A phenylalanine on one of the target's helices sits amid the binding site, with a proline-bearing strand on one side and, farther along the helix, a run of small hydrophobic residues that gives way to charged ones. The target is a bifunctional nuclease family protein from Halorussus. Nothing here has been tested at the bench: structures and effects on binding alike are a model's predictions.

Target sequence: MNAEIDAVRVAMTDDGPVPVVVLAPDDADEEVLPIFIGFEEAVSIARGMEAEDIGRPLTHDLTLDLVEELGGRVTRVVVSSLEDNTYIADLHIDTPRGDTVVDARPSDSLALAARTNAPIEIETDVFESGRRDREEFDQLQDIREVAELGP

Starting minibinder, 76 residues: SFFRYLSEDQRERFREHLAELLRAPSSESAREASSSLSELLEEVEREGPGDPEAREEVEAAREFVEFLFELAARRQ

Co-folded model of the target and the binder:
Amino acid sequence: MNAEIDAVRVAMTDDGPVPVVVLAPDDADEEVLPIFIGFEEAVSIARGMEAEDIGRPLTHDLTLDLVEELGGRVTRVVVSSLEDNTYIADLHIDTPRGDTVVDARPSDSLALAARTNAPIEIETDVFESGRRDREEFDQLQDIREVAELGP
Amino acid sequence: SFFRYLSEDQRERFREHLAELLRAPSSESAREASSSLSELLEEVEREGPGDPEAREEVEAAREFVEFLFELAARRQ
Repeated sequence: MNAEIDAVRVAMTDDGPVPVVVLAPDDADEEVLPIFIGFEEAVSIARGMEAEDIGRPLTHDLTLDLVEELGGRVTRVVVSSLEDNTYIADLHIDTPRGDTVVDARPSDSLALAARTNAPIEIETDVFESGRRDREEFDQLQDIREVAELGP
Repeated sequence: SFFRYLSEDQRERFREHLAELLRAPSSESAREASSSLSELLEEVEREGPGDPEAREEVEAAREFVEFLFELAARRQ
């Protein structure tokens, strides 16, 4: 199923704040796939979602520069399996030598998708296994909305 | 988890200051919360085990705090 990055939010747990990237299927309004990630991964995904460059180049920026310099293009990201509470993603790249698929962490793949606007897909059985009600996450603070500051 | 390097008191302070940063009504309030988080992270580094894994996790938390502050400052 096709999906989009809905938000990167922070869950305030008993063990402390934990970032979560929320994937929303295009054709399901009330359910999402939450993927809990580390602080570094949350920064990279959120930076990729920003319209303007902020901060210093990250490893994902360099990765894309190298892919593009070598004539490649990220074509899509698929969250392809859930094994032992760990999601796995397939990063699809078109290259001058042909198409290739790289196994990757969802966080890295989503960071690249955010920068390239590559399509994001979730395997249906993965979504069914991990889906949660959107309402559980809509009240969590979106890190990109952290300060609609006043004057 | 980053929080395994924090005492119960440090965890509570981190949650409090992070919530303040996330909800800051002004860039001055955001700076104050970010400064409090930075001081706490320096405290954790000073008092912690000092091994490479602990340093990496504290640095990741620091970069997250700095990123949140940069976003807050830009939207002024």

The binder's F2, F3, A61 and F64 gather around that phenylalanine, target F39. Binder helix 1 lies across target V10, M12 and P17, while helix 3 follows the target helix toward E50. Each design makes changes to the best binder so far, the incumbent, and is judged against it.

The first design pairs A24->F with F64->Y, and it ranks worse. Loop residue A24 only grazes target A147, whereas F64, on helix 3, nestles against target F39, V43 and I143. A hydroxyl may be unwelcome in such greasy surroundings, but the variant cannot be placed reliably and either change could be responsible.

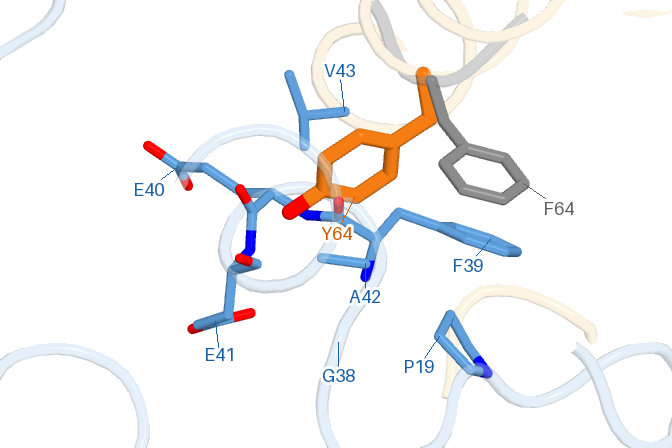
F64->Y laid onto the earlier pose near target F39, A42 and V43, with the old side chain gray, the new one orange and target residues blue. Throughout, dashed lines are the polar contacts of just the one model drawn; the text follows the consensus of the predictions, so the two can differ.

A61->N and E70->Q, both on helix 3, are together predicted to diminish binding. A61 rests on target F39, while E70 just brushes target G55. No dependable pose emerges, though a polar amide is plausibly a poorer neighbor for the ring than a methyl group.

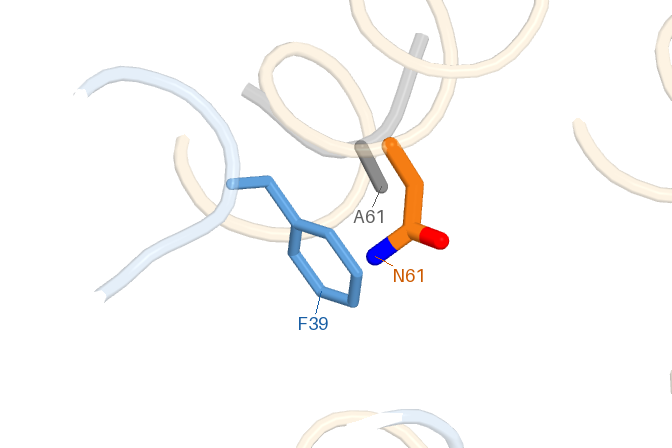
A61->N beside target F39.

On its own, L21->M in helix 1 comes out behind in the prediction. The leucine hardly reaches target V146, and the methionine version has no clear binding mode, so the contacts leave this loss unexplained.

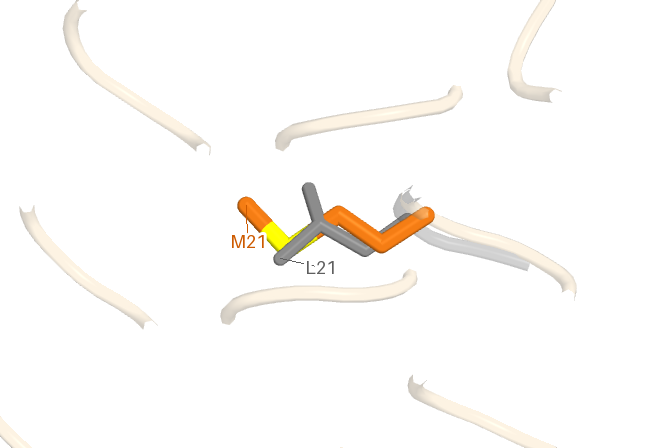
L21->M, with no target residue near enough to draw.

Combining S26->V with F64->W is predicted to destabilize the complex. S26 sits in a loop at the fringe, by target L149. Tryptophan may be too bulky for the spot among target F39, V43 and I143, but that is a guess, given paired changes and an uncertain pose.

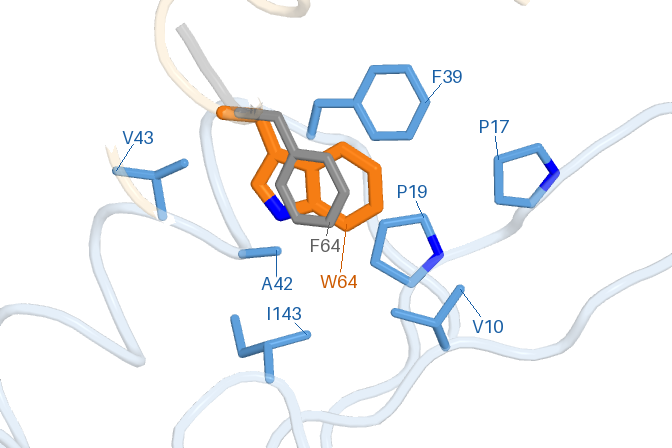
F64->W among target P19, F39, V43 and I143.

A73->M with R75->H, near the end of helix 3, ranks better. Position 73 has no lasting contact before or after. R75 forms a salt bridge with target E50 and a hydrogen bond to the backbone of target R144, but also lies near that arginine's positive charge. Histidine gives these up and leans on target A147, so relief from repulsion may contribute. Elsewhere, binder F14 gains target F39, binder F64 gains target P19 and A42, and binder L18 loses target M12. Both changes enter the incumbent.

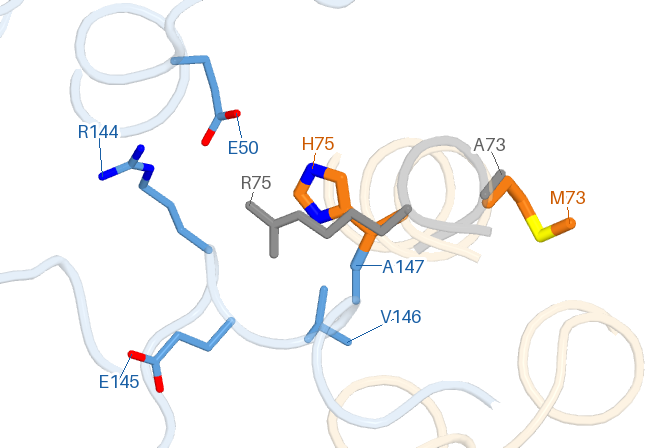
R75->H and A73->M, with target E50, R144 and A147.

Next come F14->L and R23->L in helix 1, which rank far worse. F14 spans target P17 and F39, while R23 scarcely meets target Q141. Aromatic rings stack well on proline, making the lost ring the likelier cause, although the changes are not separated and the new pose is unresolved.

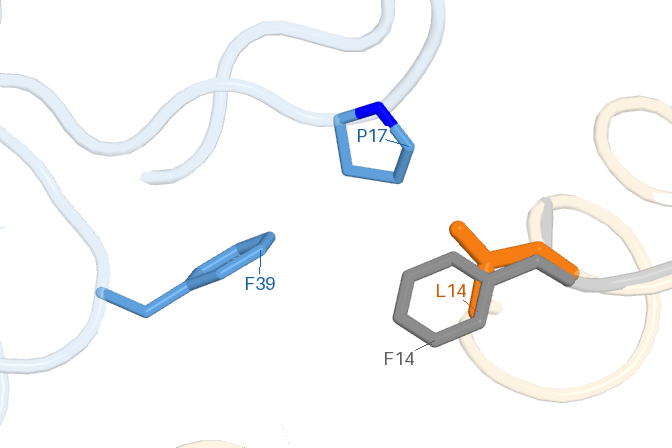
F14->L overlaid on the earlier pose, by target P17 and F39.

F64->W alongside L68->R is predicted to diminish binding sharply. F64 by now fills a pocket of target P19, F39, A42, V43 and I143, and binder L68 also touches that isoleucine. Extra bulk and a new charge could each disrupt this nonpolar patch, and the model finds no convincing fit.

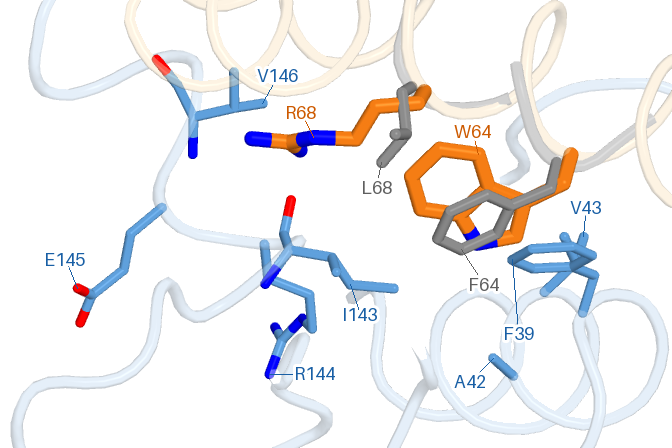
F64->W and L68->R on the earlier pose, with target F39, V43, I143 and R144.

The single change F67->W comes out far behind in the prediction. From helix 3, F67 lies against target V43, A46, R47 and I54. With tryptophan the binder has no trustworthy placement, which suggests that the broader double ring does not fit this shelf.

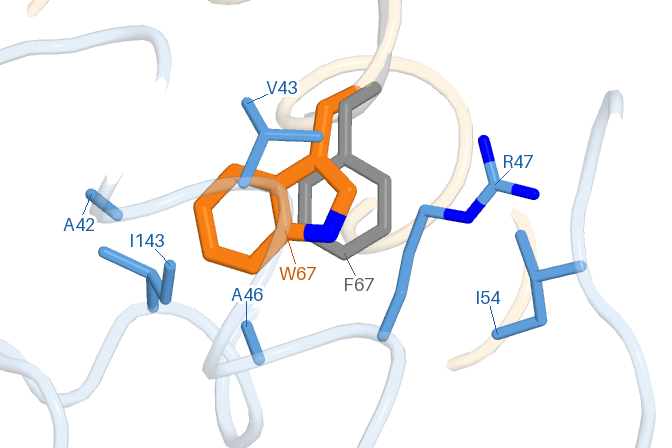
F67->W superimposed on the earlier pose, near target V43, A46, R47 and I54.

A design carrying F14->A and E63->V ranks worse. Valine removes a helix 3 negative charge close to target E40 and touches target V43, which looks helpful. Alanine, however, gives up the ring's hold on target P17 and F39. That loss probably outweighs any benefit, even with new contacts such as binder L18 against target M12.

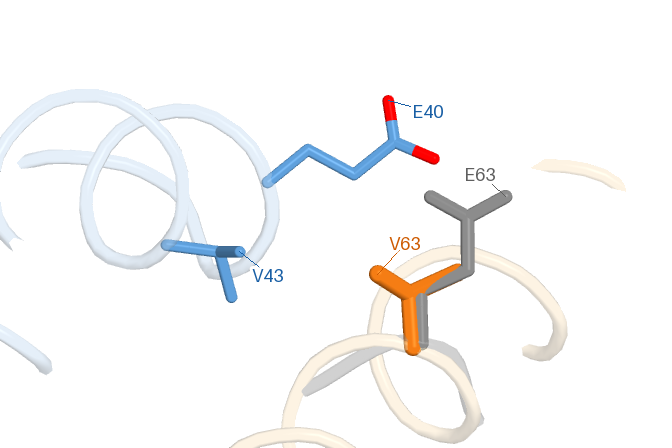
E63->V next to target E40 and V43.

R23->I plus E63->Q is predicted to destabilize the complex severely. R23 is only marginally in touch with target Q141, and glutamine should ease repulsion from target E40. These contacts do not account for the result, and there is no reliable new pose to inspect.

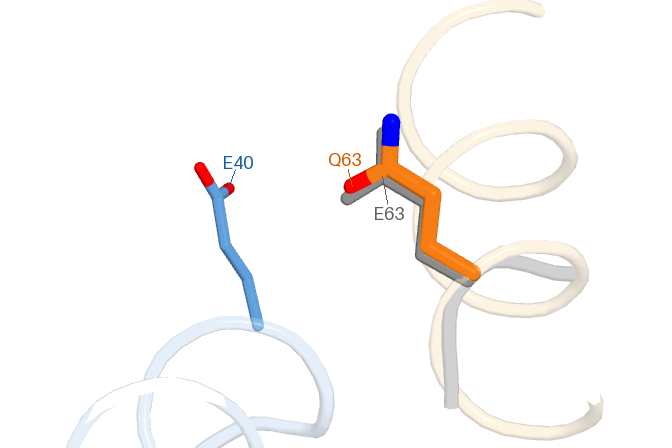
E63->Q placed on the earlier pose beside target E40.

L22->M together with F67->Y is predicted to boost binding. On helix 1, methionine keeps leucine's contacts with target V10 and Q141 and also reaches target V146. Tyrosine stays on target V43, A46 and R47, leaves target I54, and hydrogen bonds to target E50. It seems to preserve the ring's fit while offering the acid a partner, though either change may supply the gain. This becomes the incumbent.

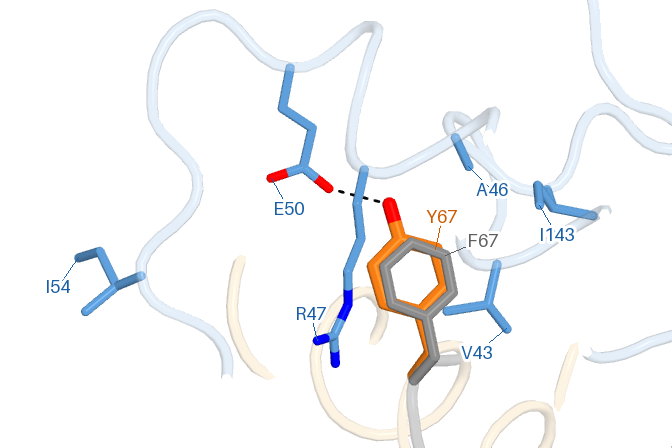
F67->Y with target V43, A46, R47 and E50.

With F64->K alone, the design ranks far worse and can no longer be positioned with confidence. A flexible, charged chain replaces the ring enclosed by target P19, F39, A42, V43 and I143. Here the loss belongs to position 64, probably because the pocket offers nothing to offset burying a charge.

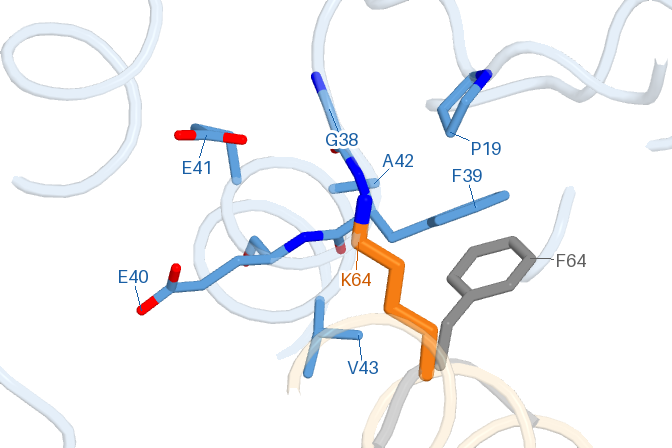
F64->K set onto the earlier pose, near target P19, F39, A42 and V43.

F3->Y and Y67->E together come out far behind in the prediction. Glutamate retains only target V43, losing the rest of tyrosine's packing and its hydrogen bond to target E50, which an acid might well repel. In the binder's opening loop, Y3 trades target F39 for target D15. The pose shifts too, and binder R15 loses its hydrogen bonds to the backbone of target T13 and D14.

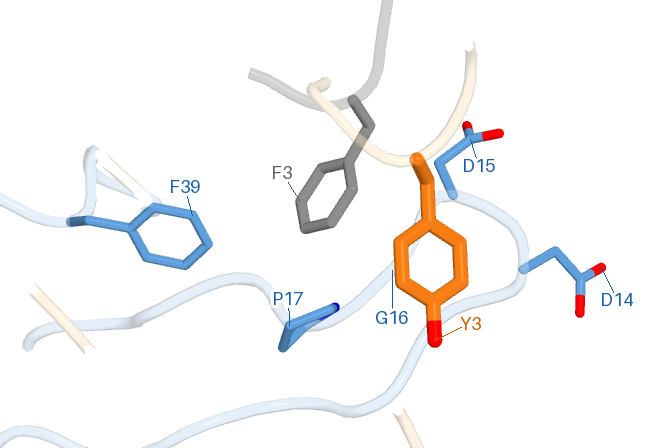
F3->Y beside target D15, G16, P17 and F39.

In helix 1, F14->L with R15->D is predicted to diminish binding greatly. Leucine holds target P17 but loses target F39. Aspartate merely skims the surface where arginine hydrogen bonds to the backbone of target T13 and D14. Its side chain cannot donate such bonds and brings negative charge to an acidic loop, so both changes are plausible culprits.

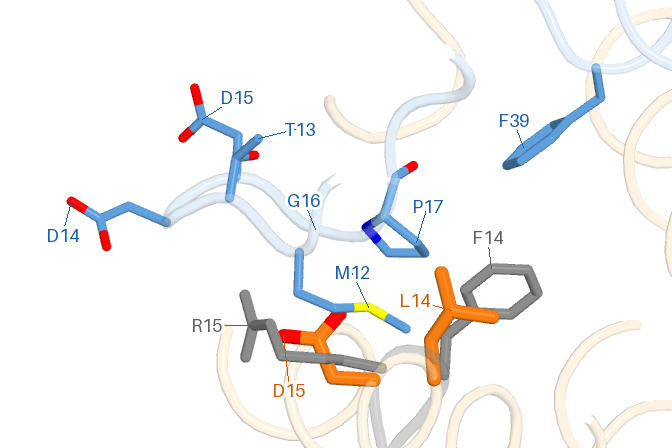
R15->D and F14->L, with target T13, D14, P17 and F39.

A72->V and R74->Q, late in helix 3, rank far worse. Valine settles against target V146, which alanine only grazes, while glutamine forfeits arginine's salt bridge with target E50 and finds no steady partner. The missing charge pair is the more obvious explanation, though it is not tested alone.

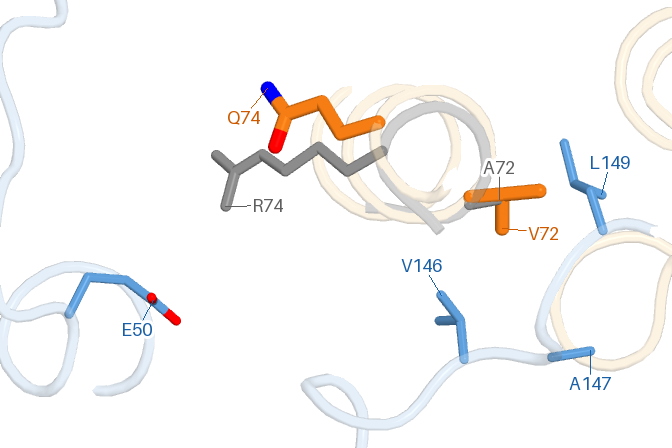
A72->V and R74->Q near target E50, V146 and A147.

R11->N leaves the ranking about level. This helix 1 arginine has only a glancing contact with target D15, whereas asparagine hydrogen bonds to its backbone. Binder Y67 and R74 pick up target I54, but binder F64 loses target P19, so the effects may cancel. The incumbent keeps R11.

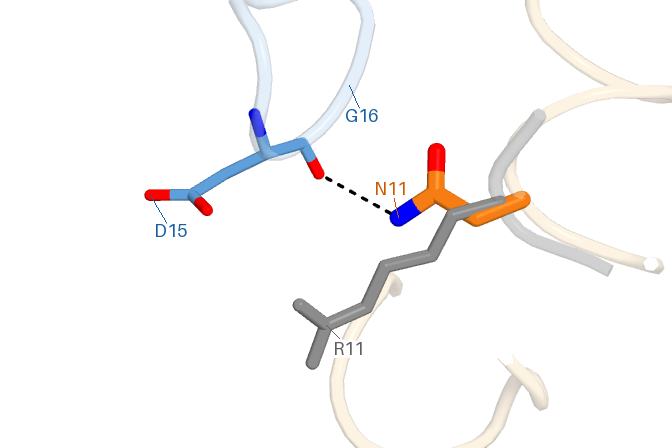
R11->N by target D15 and G16.

F3->Y, this time by itself, is predicted to boost binding substantially. The ring keeps target G16 and P17, exchanges target F39 for D15, and adds a hydrogen bond to the backbone of target P17. That bond may anchor the binder's loop well enough to outweigh the backbone bonds that binder R15 again loses. The change joins the incumbent, and it points to Y67->E as the damaging half of the earlier pair.

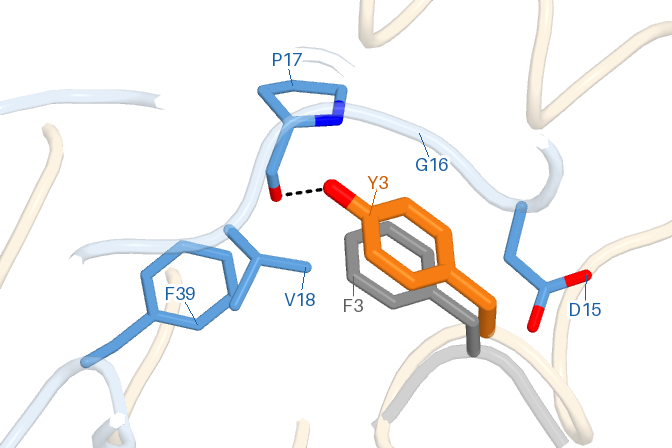
F3->Y with target D15, G16, P17 and V18.

Pairing F2->Q with F64->I is predicted to destabilize the complex heavily. Both original rings touch target F39, F2 from the opening loop and F64 from within its pocket. The variant has no credible pose. Branched isoleucine may fill the pocket poorly despite being hydrophobic, but polar glutamine could share the blame.

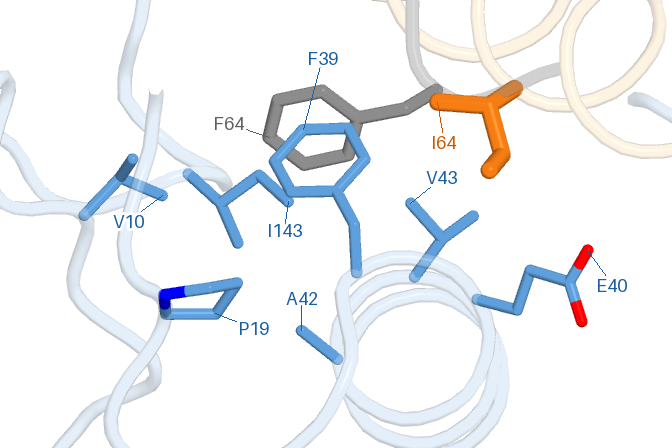
F64->I mapped onto the earlier pose, among target P19, F39, V43 and I143.

The best design overall carries F3->Y, L22->M, F67->Y, A73->M and R75->H. It ranks far better than the start, and its interface is predicted with confidence.

Final sequence: SFYRYLSEDQRERFREHLAELMRAPSSESAREASSSLSELLEEVEREGPGDPEAREEVEAAREFVEYLFELAMRHQ

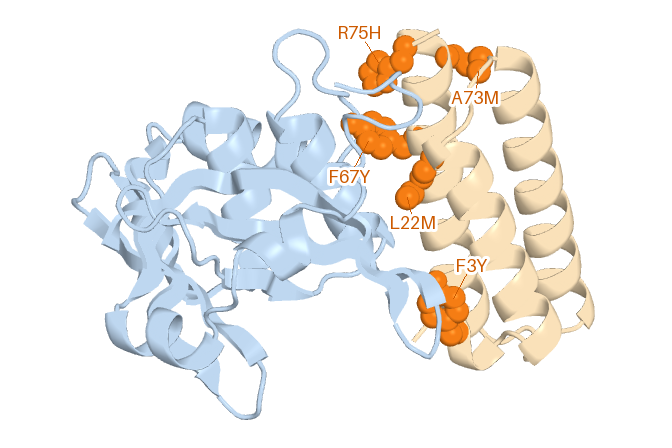
The whole final complex, with the target pale blue, the binder pale orange and side chains that differ from the start as orange spheres.

For this target, the predictions favor a hydrophobic center built on binder F64, seated among target P19, F39, A42, V43 and I143. Around it they favor keeping binder F2 and small A61 on target F39, aromatic F14 across target P17 and F39, and nonpolar L68 on target I143, though the evidence for these neighbors comes from paired changes.

Toward the edges, they favor tyrosines that both pack and hydrogen bond: binder Y3 to the backbone of target P17, the clearest single gain, and binder Y67 to target E50. The preferred design also has flexible, nonpolar M22 reaching target V146, positive R74 paired with target E50, and histidine at 75 in place of an arginine close to target R144.

The predictions argue most directly against lysine at binder position 64, tryptophan or glutamate at 67, and methionine at 21. Every design that replaces F64 or F14 falls behind, as do those that put an acid at 15 or remove the charge at 74.